# Fitting a nanobody to a DUF4189 domain

The site on this DUF4189 domain-containing protein from Pseudomonadota posed a mixed chemical problem. Hydrophobic side chains lay beside polar backbone groups and a charged lysine, so a binder had to cover greasy surface while compensating the polar groups for any water it displaced.

Target sequence: MFRFLFLFYIFISISYGSDQKGNTFIQQLLEWNIDYKKLDKFKSGAGCMPKNKSKYEALGLSYNLADINYAKKIALQGCEQMKKKNKILNECNCEIIFINNHFVTKE

Starting nanobody (VHH) sequence: QVQLVESGGGPVEAGGSLRLSCAASGRTFSIESMAWFRQAPGKEREFLSVLFLGLEAVSIADSVKGRFTMSRDPAKITVYLQMNGLKPEDTAVYYCAALRSPPGAIYLGLYGFDDWGQGTQVTVSS

A model of the two together, with the target as the first chain:
Amino acid sequence: MFRFLFLFYIFISISYGSDQKGNTFIQQLLEWNIDYKKLDKFKSGAGCMPKNKSKYEALGLSYNLADINYAKKIALQGCEQMKKKNKILNECNCEIIFINNHFVTKE
Amino acid sequence: QVQLVESGGGPVEAGGSLRLSCAASGRTFSIESMAWFRQAPGKEREFLSVLFLGLEAVSIADSVKGRFTMSRDPAKITVYLQMNGLKPEDTAVYYCAALRSPPGAIYLGLYGFDDWGQGTQVTVSS
């Protein structure tokens, strides 16, 4: 009984942790009427979520590019550009969130 | 540079309709998205809609959803704002804005558009 509950707890914790940032990225793009999952590859998404916030305050994405490394670079550059334009340079760091349709874990 | 020119504003009676146009010229190949904003007297500039040119995706602000729609001319970089069911509180200067980015890139945010038009006045009488 105790071992079963322990394994169940670990599974839930891992799932919730990895899904929250990815789900937030997907949902914020849907608010802009952009379905990231349907965009042509190669593609990537990047974002900047301040420590005390539950939403990204800068987002960049790339799609339909010939090279995944270039797609990642463009997404990060977009996030950094929006940080600058929104004047939030010191509130968070831009990070890759998706590589194609794969959510990137932070570790 | 990109030059943006709005047109189609003017007086209109409440309940009426107007269609605004924004024509882009210059280095238009770099435009990733175009947006409509408005500013009423004594108020902050308000986001209305954005069109992402490469995706042909449109997002409309909740405050005008169902009344305003955004579209583009497929042959050139011109966007339209169709405004229906106009109310006196829609009275404002309407601005077109453009965001430039590399091909295949989308930058998301309400601020930081690169180029702005001069604006066109919309006046809705009751």

All structures and effects described here were predicted, and none was measured. Residues are numbered sequentially along each chain, not by an antibody scheme.

At the start, the binder's CDR2 lay against target Trp32, Ile34 and Tyr63. Its CDR3 paired with the backbone of target Leu59, Leu61 and Tyr63 and reached the helix carrying target Ile74, Met82 and Lys85. A script chose the substitutions, applying each set to the running best.

## Round 1: Pro103Phe, Ala105Phe and Gly109Ile

Together, Pro103Phe, Ala105Phe and Gly109Ile were predicted to destabilize the complex greatly, so the starting design stayed. The original CDR3 residues only grazed the target: Pro103 at Leu65, Ala105 at Leu61, Tyr63 and Ile74, and Gly109 at Trp32 and Met82. The variant could not be placed reliably. Added bulk may have crowded the loop, but no single substitution could be blamed.

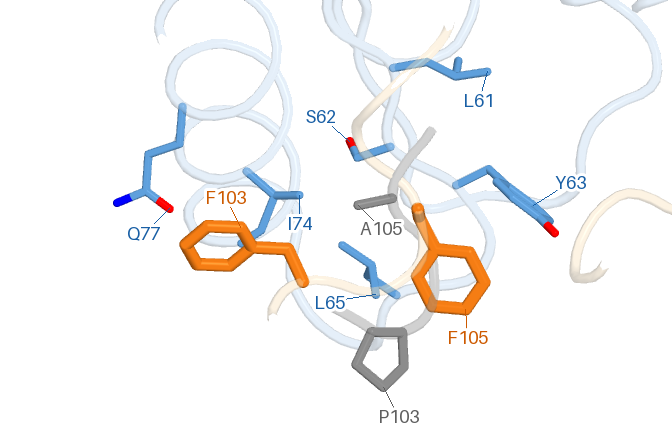
Ala105Phe and Pro103Phe near target Tyr63, Leu65 and Ile74, with old side chains gray, new ones orange and target residues blue. In every panel, a dashed line is a polar contact in that particular model; the text counts only contacts that most of the models share.

## Round 2: Leu108Asn

Leu108Asn alone was predicted to destabilize the complex severely and was discarded. The CDR3 leucine had rested against target Leu29, Trp32 and Leu59 while hydrogen-bonding to the Leu59 backbone. With asparagine, no dependable binding arrangement emerged. An amide is costly to strip of water, and this hydrophobic patch probably offered little in return.

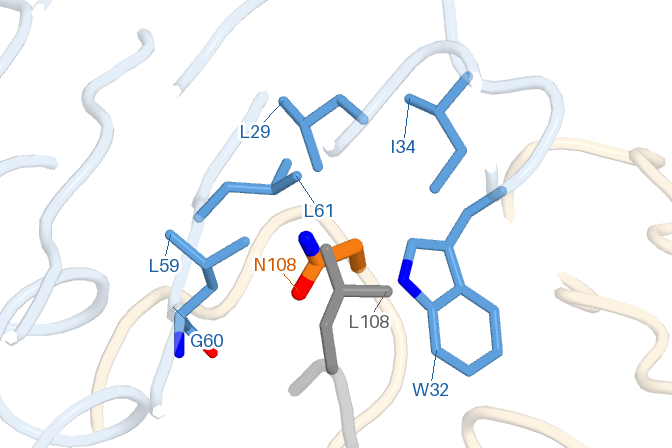
Leu108Asn, laid onto the earlier design's pose, beside target Leu29, Trp32 and Leu59.

## Round 3: Gly104Asn

Gly104Asn was predicted to stabilize the complex greatly and became the running best. Asparagine kept glycine's backbone hydrogen bond with target Tyr63 and added packing against Tyr63 and Leu65 in that target loop. Elsewhere, binder Tyr111 gained a backbone hydrogen bond to target Asn86, while binder Leu108 lost its packing with target Leu29. The benefit plausibly came from covering more surface with a less flexible CDR3.

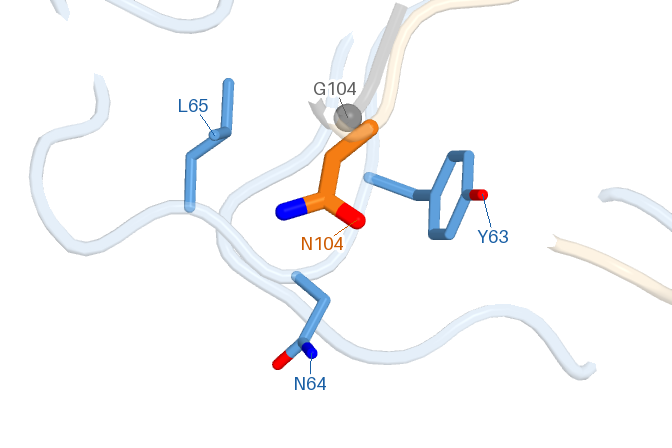
Gly104Asn beside target Tyr63, Asn64 and Leu65.

## Round 4: Ala105Ser

Predicted stability was essentially unchanged by Ala105Ser, and the running best kept alanine. Both side chains merely brushed target Leu61, Ser62, Tyr63 and Ile74, so the small added hydroxyl apparently neither helped nor got in the way.

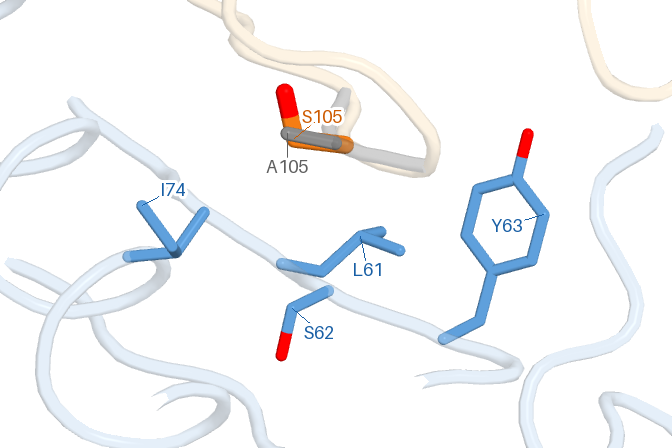
Ala105Ser near target Leu61, Ser62, Tyr63 and Ile74.

## Round 5: Gly112Val and Asp114Val

The pair Gly112Val and Asp114Val was predicted to destabilize the complex strongly and was dropped. Both original CDR3 residues had engaged target Lys85, Gly112 through a backbone hydrogen bond and Asp114 through a salt bridge. The variant's placement was uncertain. Losing the negative charge, restricting the backbone at glycine, or both could have been responsible.

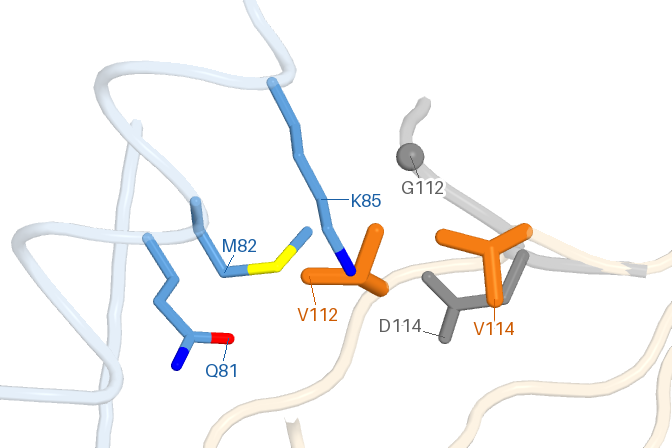
Gly112Val and Asp114Val, laid onto the earlier design's pose, near target Gln81, Met82 and Lys85.

## Round 6: Val58Gln, Ala105Val and Gly109Asn

A large destabilization was predicted for Val58Gln, Ala105Val and Gly109Asn, and none was kept. Binder Gln58 preserved the backbone hydrogen bond to target Asn33, while Val105 and Asn109 turned glancing contacts into packing with target Ile74 and Met82, respectively. However, binder Pro102 and Tyr107 lost their packing with those same residues, and binder Leu108 lost its backbone bond to target Leu59. The new contacts seemed to displace more valuable ones.

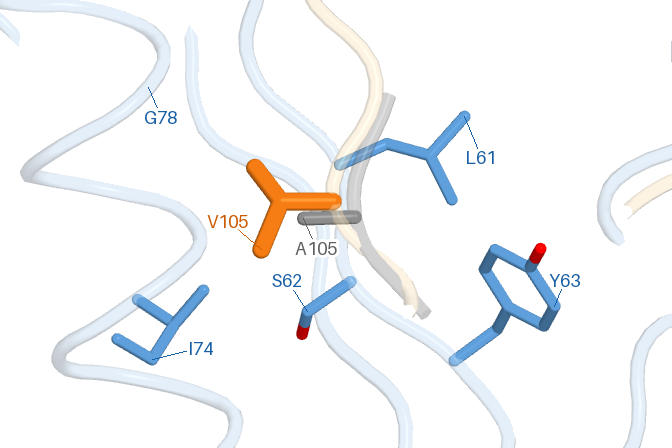
Ala105Val among target Leu61, Tyr63, Ile74 and Gly78.

## Round 7: Glu56Asp

Glu56Asp made no appreciable difference to predicted stability, so the running best stood. The substitution shortened a CDR2 side chain while preserving its charge, and neither version held a steady contact with the target.

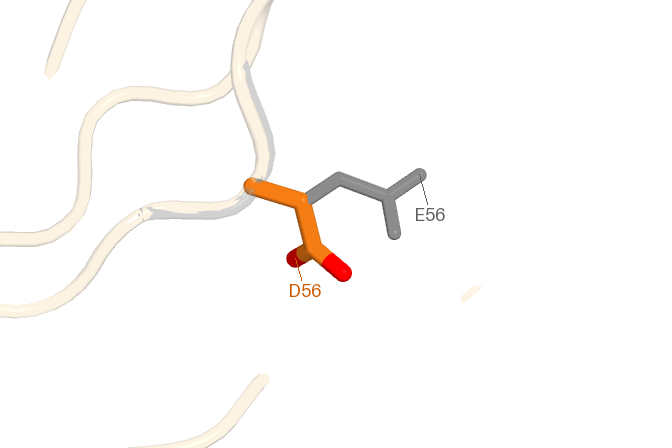
Glu56Asp, with no target residue close enough to be drawn.

## Round 8: Tyr107His, Tyr111Arg and Gly112Pro

Combining Tyr107His, Tyr111Arg and Gly112Pro was predicted to destabilize the complex, and the set was left behind. On the target helix, binder His107 still met Gly78 but lacked tyrosine's packing with Met82, which binder Pro112 now touched. The backbone bonds from binder positions 111 and 112 to target Asn86 and Lys85 survived. The smaller ring may have covered the helix less well, though its effect was not isolated.

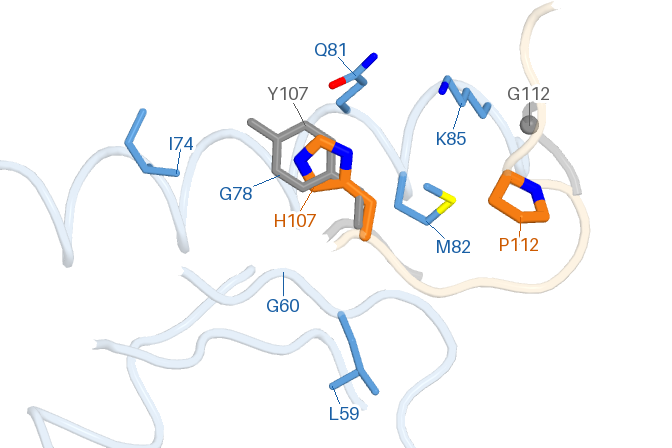
Tyr107His and Gly112Pro near target Gly78, Met82 and Lys85.

## Round 9: Tyr107Leu

Tyr107Leu was predicted to destabilize the complex sharply, so tyrosine remained. Leucine retained packing with target Gly78 and Met82 and added Gln81. Binder Leu108 regained target Leu29, but binder Tyr111 lost its bond to target Asn86. These contacts did not readily explain so large a penalty. Perhaps tyrosine's flat ring fitted over the helix glycine better than a branched side chain could.

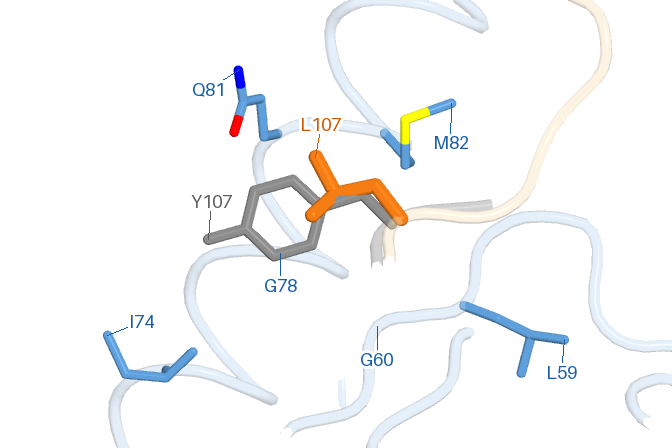
Tyr107Leu beside target Gly78, Gln81 and Met82.

## Round 10: Ala57Ile and Ala105Ser

Ala57Ile with Ala105Ser was predicted to stabilize the complex, and both entered the running best. In CDR2, Ala57 had only skimmed target Asn33, whereas isoleucine settled against Asn33 and Ile34, although binder Leu55 lost its own contact with Ile34. Binder Ser105 remained in light contact, and binder Tyr107 gained a hydrogen bond to the backbone of target Ile74. Because Ala105Ser alone had been neutral, the larger hydrophobic side chain at position 57 was the likelier source of the gain.

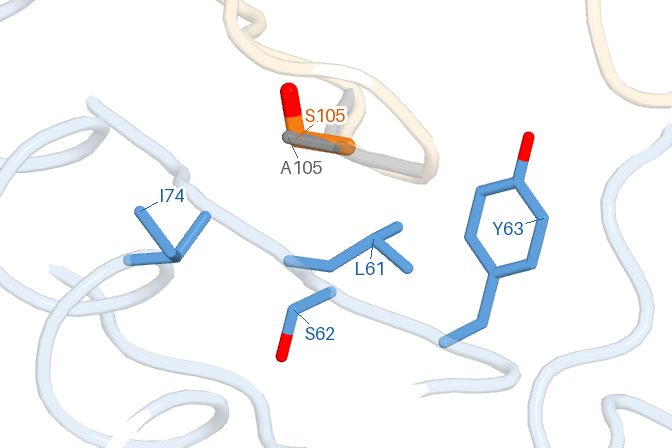
Ala105Ser with target Leu61, Ser62, Tyr63 and Ile74.

## Round 11: Val58Thr, Asn104Gly and Gly109Thr

Destabilization was predicted for Val58Thr, Asn104Gly and Gly109Thr, leaving the running best unchanged. Binder Thr58 kept the backbone bond to target Asn33, and Thr109 gained packing with target Met82 and a hydrogen bond to Asn86. Binder Gly104 kept its backbone bond but gave up packing with target Tyr63 and Leu65. Among other gains and losses, binder Tyr107 lost its bond to target Ile74. Given round 3, the return to glycine was the most plausible cause.

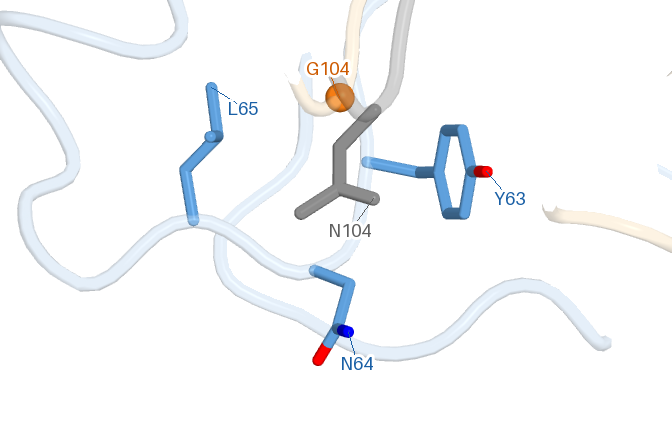
Asn104Gly beside target Tyr63, Asn64 and Leu65.

## Round 12: Gly109Thr, Leu110Arg and Tyr111Gly

Gly109Thr, Leu110Arg and Tyr111Gly were jointly predicted to stabilize the complex and were carried forward. Binder Thr109 again lay against target Met82 and hydrogen-bonded to Asn86, which lost its bonds to the binder backbone at positions 110 and 111. Binder Arg110 rested on target Trp32, a pairing that can benefit from attraction between a cation and an aromatic ring.

Binder Leu99 and Tyr107 gained packing with target Lys85 and Ile74, respectively, while binder Gly112 lost its bond to Lys85. Threonine's methyl and hydroxyl seemed suited to their mixed surroundings, but the credit belonged to the whole set.

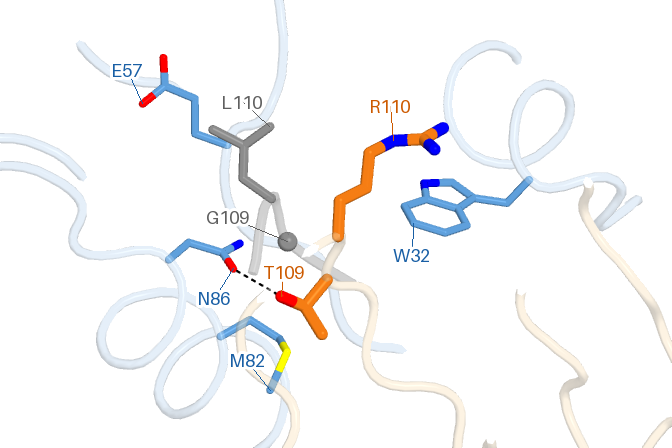
Gly109Thr and Leu110Arg with target Trp32, Glu57, Met82 and Asn86.

## Round 13: Tyr107Phe, Leu108Thr and Thr109Ile

The set Tyr107Phe, Leu108Thr and Thr109Ile was predicted to destabilize the complex greatly and was rejected. The binder shifted: Phe107 lacked the hydrogen bond to target Ile74, Thr108 lost target Leu59 and scarcely reached Trp32, and Ile109 exchanged target Met82 and Asn86 for Leu61. CDR2 also lost packing with target Trp32 and Ile34. Removing hydrogen-bonding groups while shortening a hydrophobic anchor probably unseated the loop.

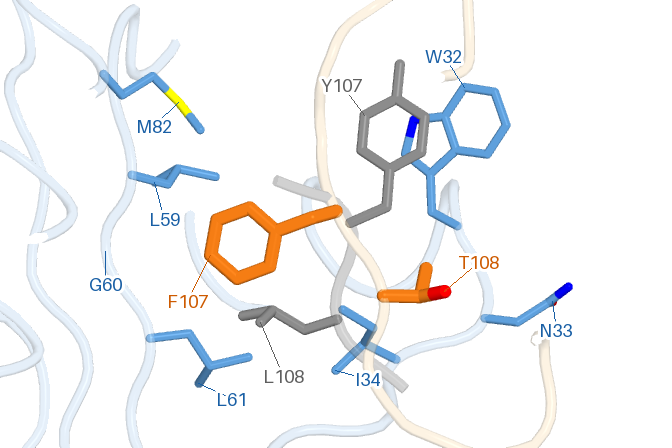
Tyr107Phe and Leu108Thr near target Trp32, Leu59, Leu61 and Met82, with the old binder laid onto the new pose.

## Round 14: Pro103Tyr, Asn104Leu and Leu108Arg

Severe destabilization was predicted when Pro103Tyr, Asn104Leu and Leu108Arg came together, so the running best held. In a shifted pose, binder Tyr103 spread along the target helix from Ile74 to Gln81, and Leu104 paired with the backbone of target Leu61 instead of Tyr63. Binder Arg108 still met target Trp32 but lost both packing and backbone pairing with Leu59. The new helix contacts apparently could not make up for moving CDR3 out of register.

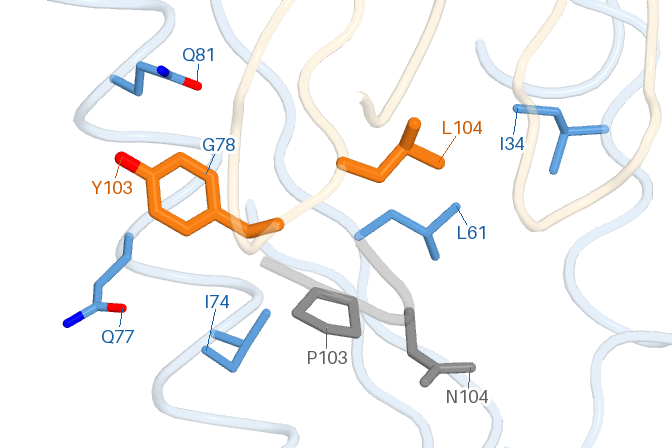
Asn104Leu and Pro103Tyr near target Leu61, Ile74, Gln77 and Gln81, with the old binder laid onto the new pose.

## Round 15: Ser105Gly and Ile106Gly

Ser105Gly plus Ile106Gly was predicted to destabilize the complex strongly and was not adopted. Binder Ser105 had made only light contact, but Ile106 had nestled among target Ile34, Leu61 and Tyr63 while pairing with the Leu61 backbone. No trustworthy pose was found for the variant. Loss of that hydrophobic side chain was a likely cause, possibly compounded by the flexibility of adjacent glycines.

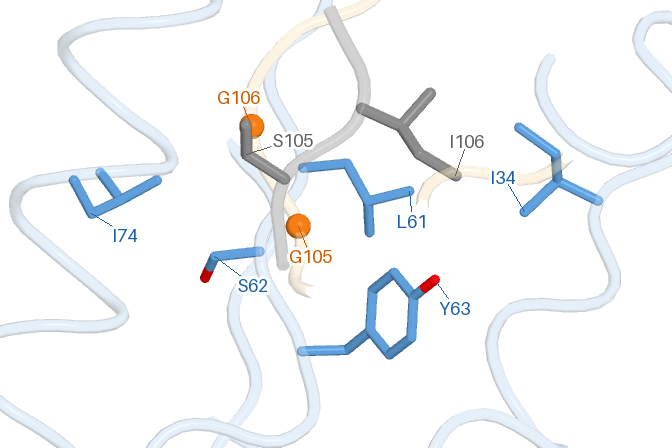
Ile106Gly and Ser105Gly near target Ile34, Leu61, Tyr63 and Ile74.

## Round 16: Gly54Ala and Asp114Tyr

Gly54Ala and Asp114Tyr were predicted to destabilize the complex by a wide margin, and neither was retained. Binder position 54 only grazed target Tyr63 in either form. Binder Tyr114 lost the salt bridge to target Lys85 and found no steady replacement, while binder Tyr107 and Arg110 lost packing with target Ile74 and Trp32, respectively. As in round 5, the result suggested that the negative charge mattered, although it was never removed alone.

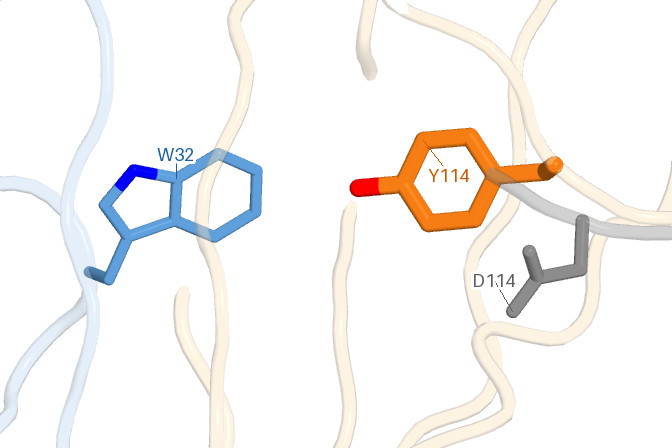
Asp114Tyr with target Trp32, the old binder laid onto the new pose.

## The resulting design

The best design overall came from round 12 and was predicted to form a far more stable complex than the start. It carried Ala57Ile, Gly104Asn, Ala105Ser, Gly109Thr, Leu110Arg and Tyr111Gly.

Final sequence: QVQLVESGGGPVEAGGSLRLSCAASGRTFSIESMAWFRQAPGKEREFLSVLFLGLEIVSIADSVKGRFTMSRDPAKITVYLQMNGLKPEDTAVYYCAALRSPPNSIYLTRGGFDDWGQGTQVTVSS

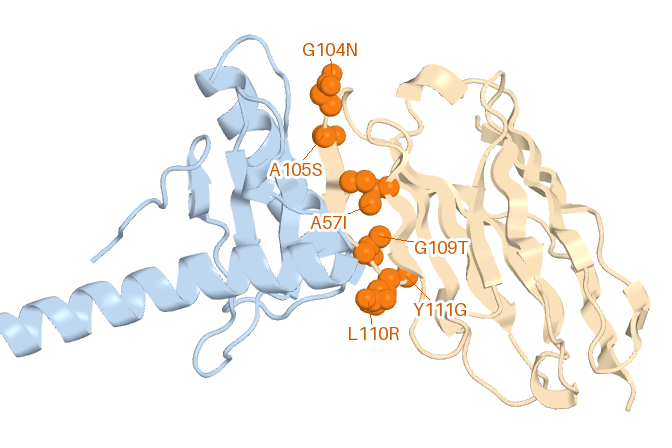
The whole final complex, with the target pale blue, the binder pale orange and side chains that differ from the start shown as orange spheres.

## What this target wanted from a binder

The predictions favored a CDR3 whose backbone at positions 104, 106 and 108 paired with target Tyr63, Leu61 and Leu59. Single substitutions gave the firmest side-chain preferences: asparagine over glycine at 104, tyrosine over leucine at 107, and hydrophobic leucine over asparagine at 108.

Grouped substitutions pointed less directly to hydrophobic isoleucines at binder positions 57 and 106, against target Ile34, and to an acidic residue at 114, facing target Lys85. Binder Thr109 and Arg110 were favored in combination with Gly111. Binder Val50 and Phe52 covered target Trp32 in the final model but were never varied, while positions 56 and 105 tolerated conservative changes.

The predictions disfavored polar residues at binder position 108, every tested replacement of Tyr107, and combinations that put bulk at 103 or 105, stripped the side chain from 106 or removed the charge at 114. They favored extra packing only where the backbone pairing and these anchors stayed in place.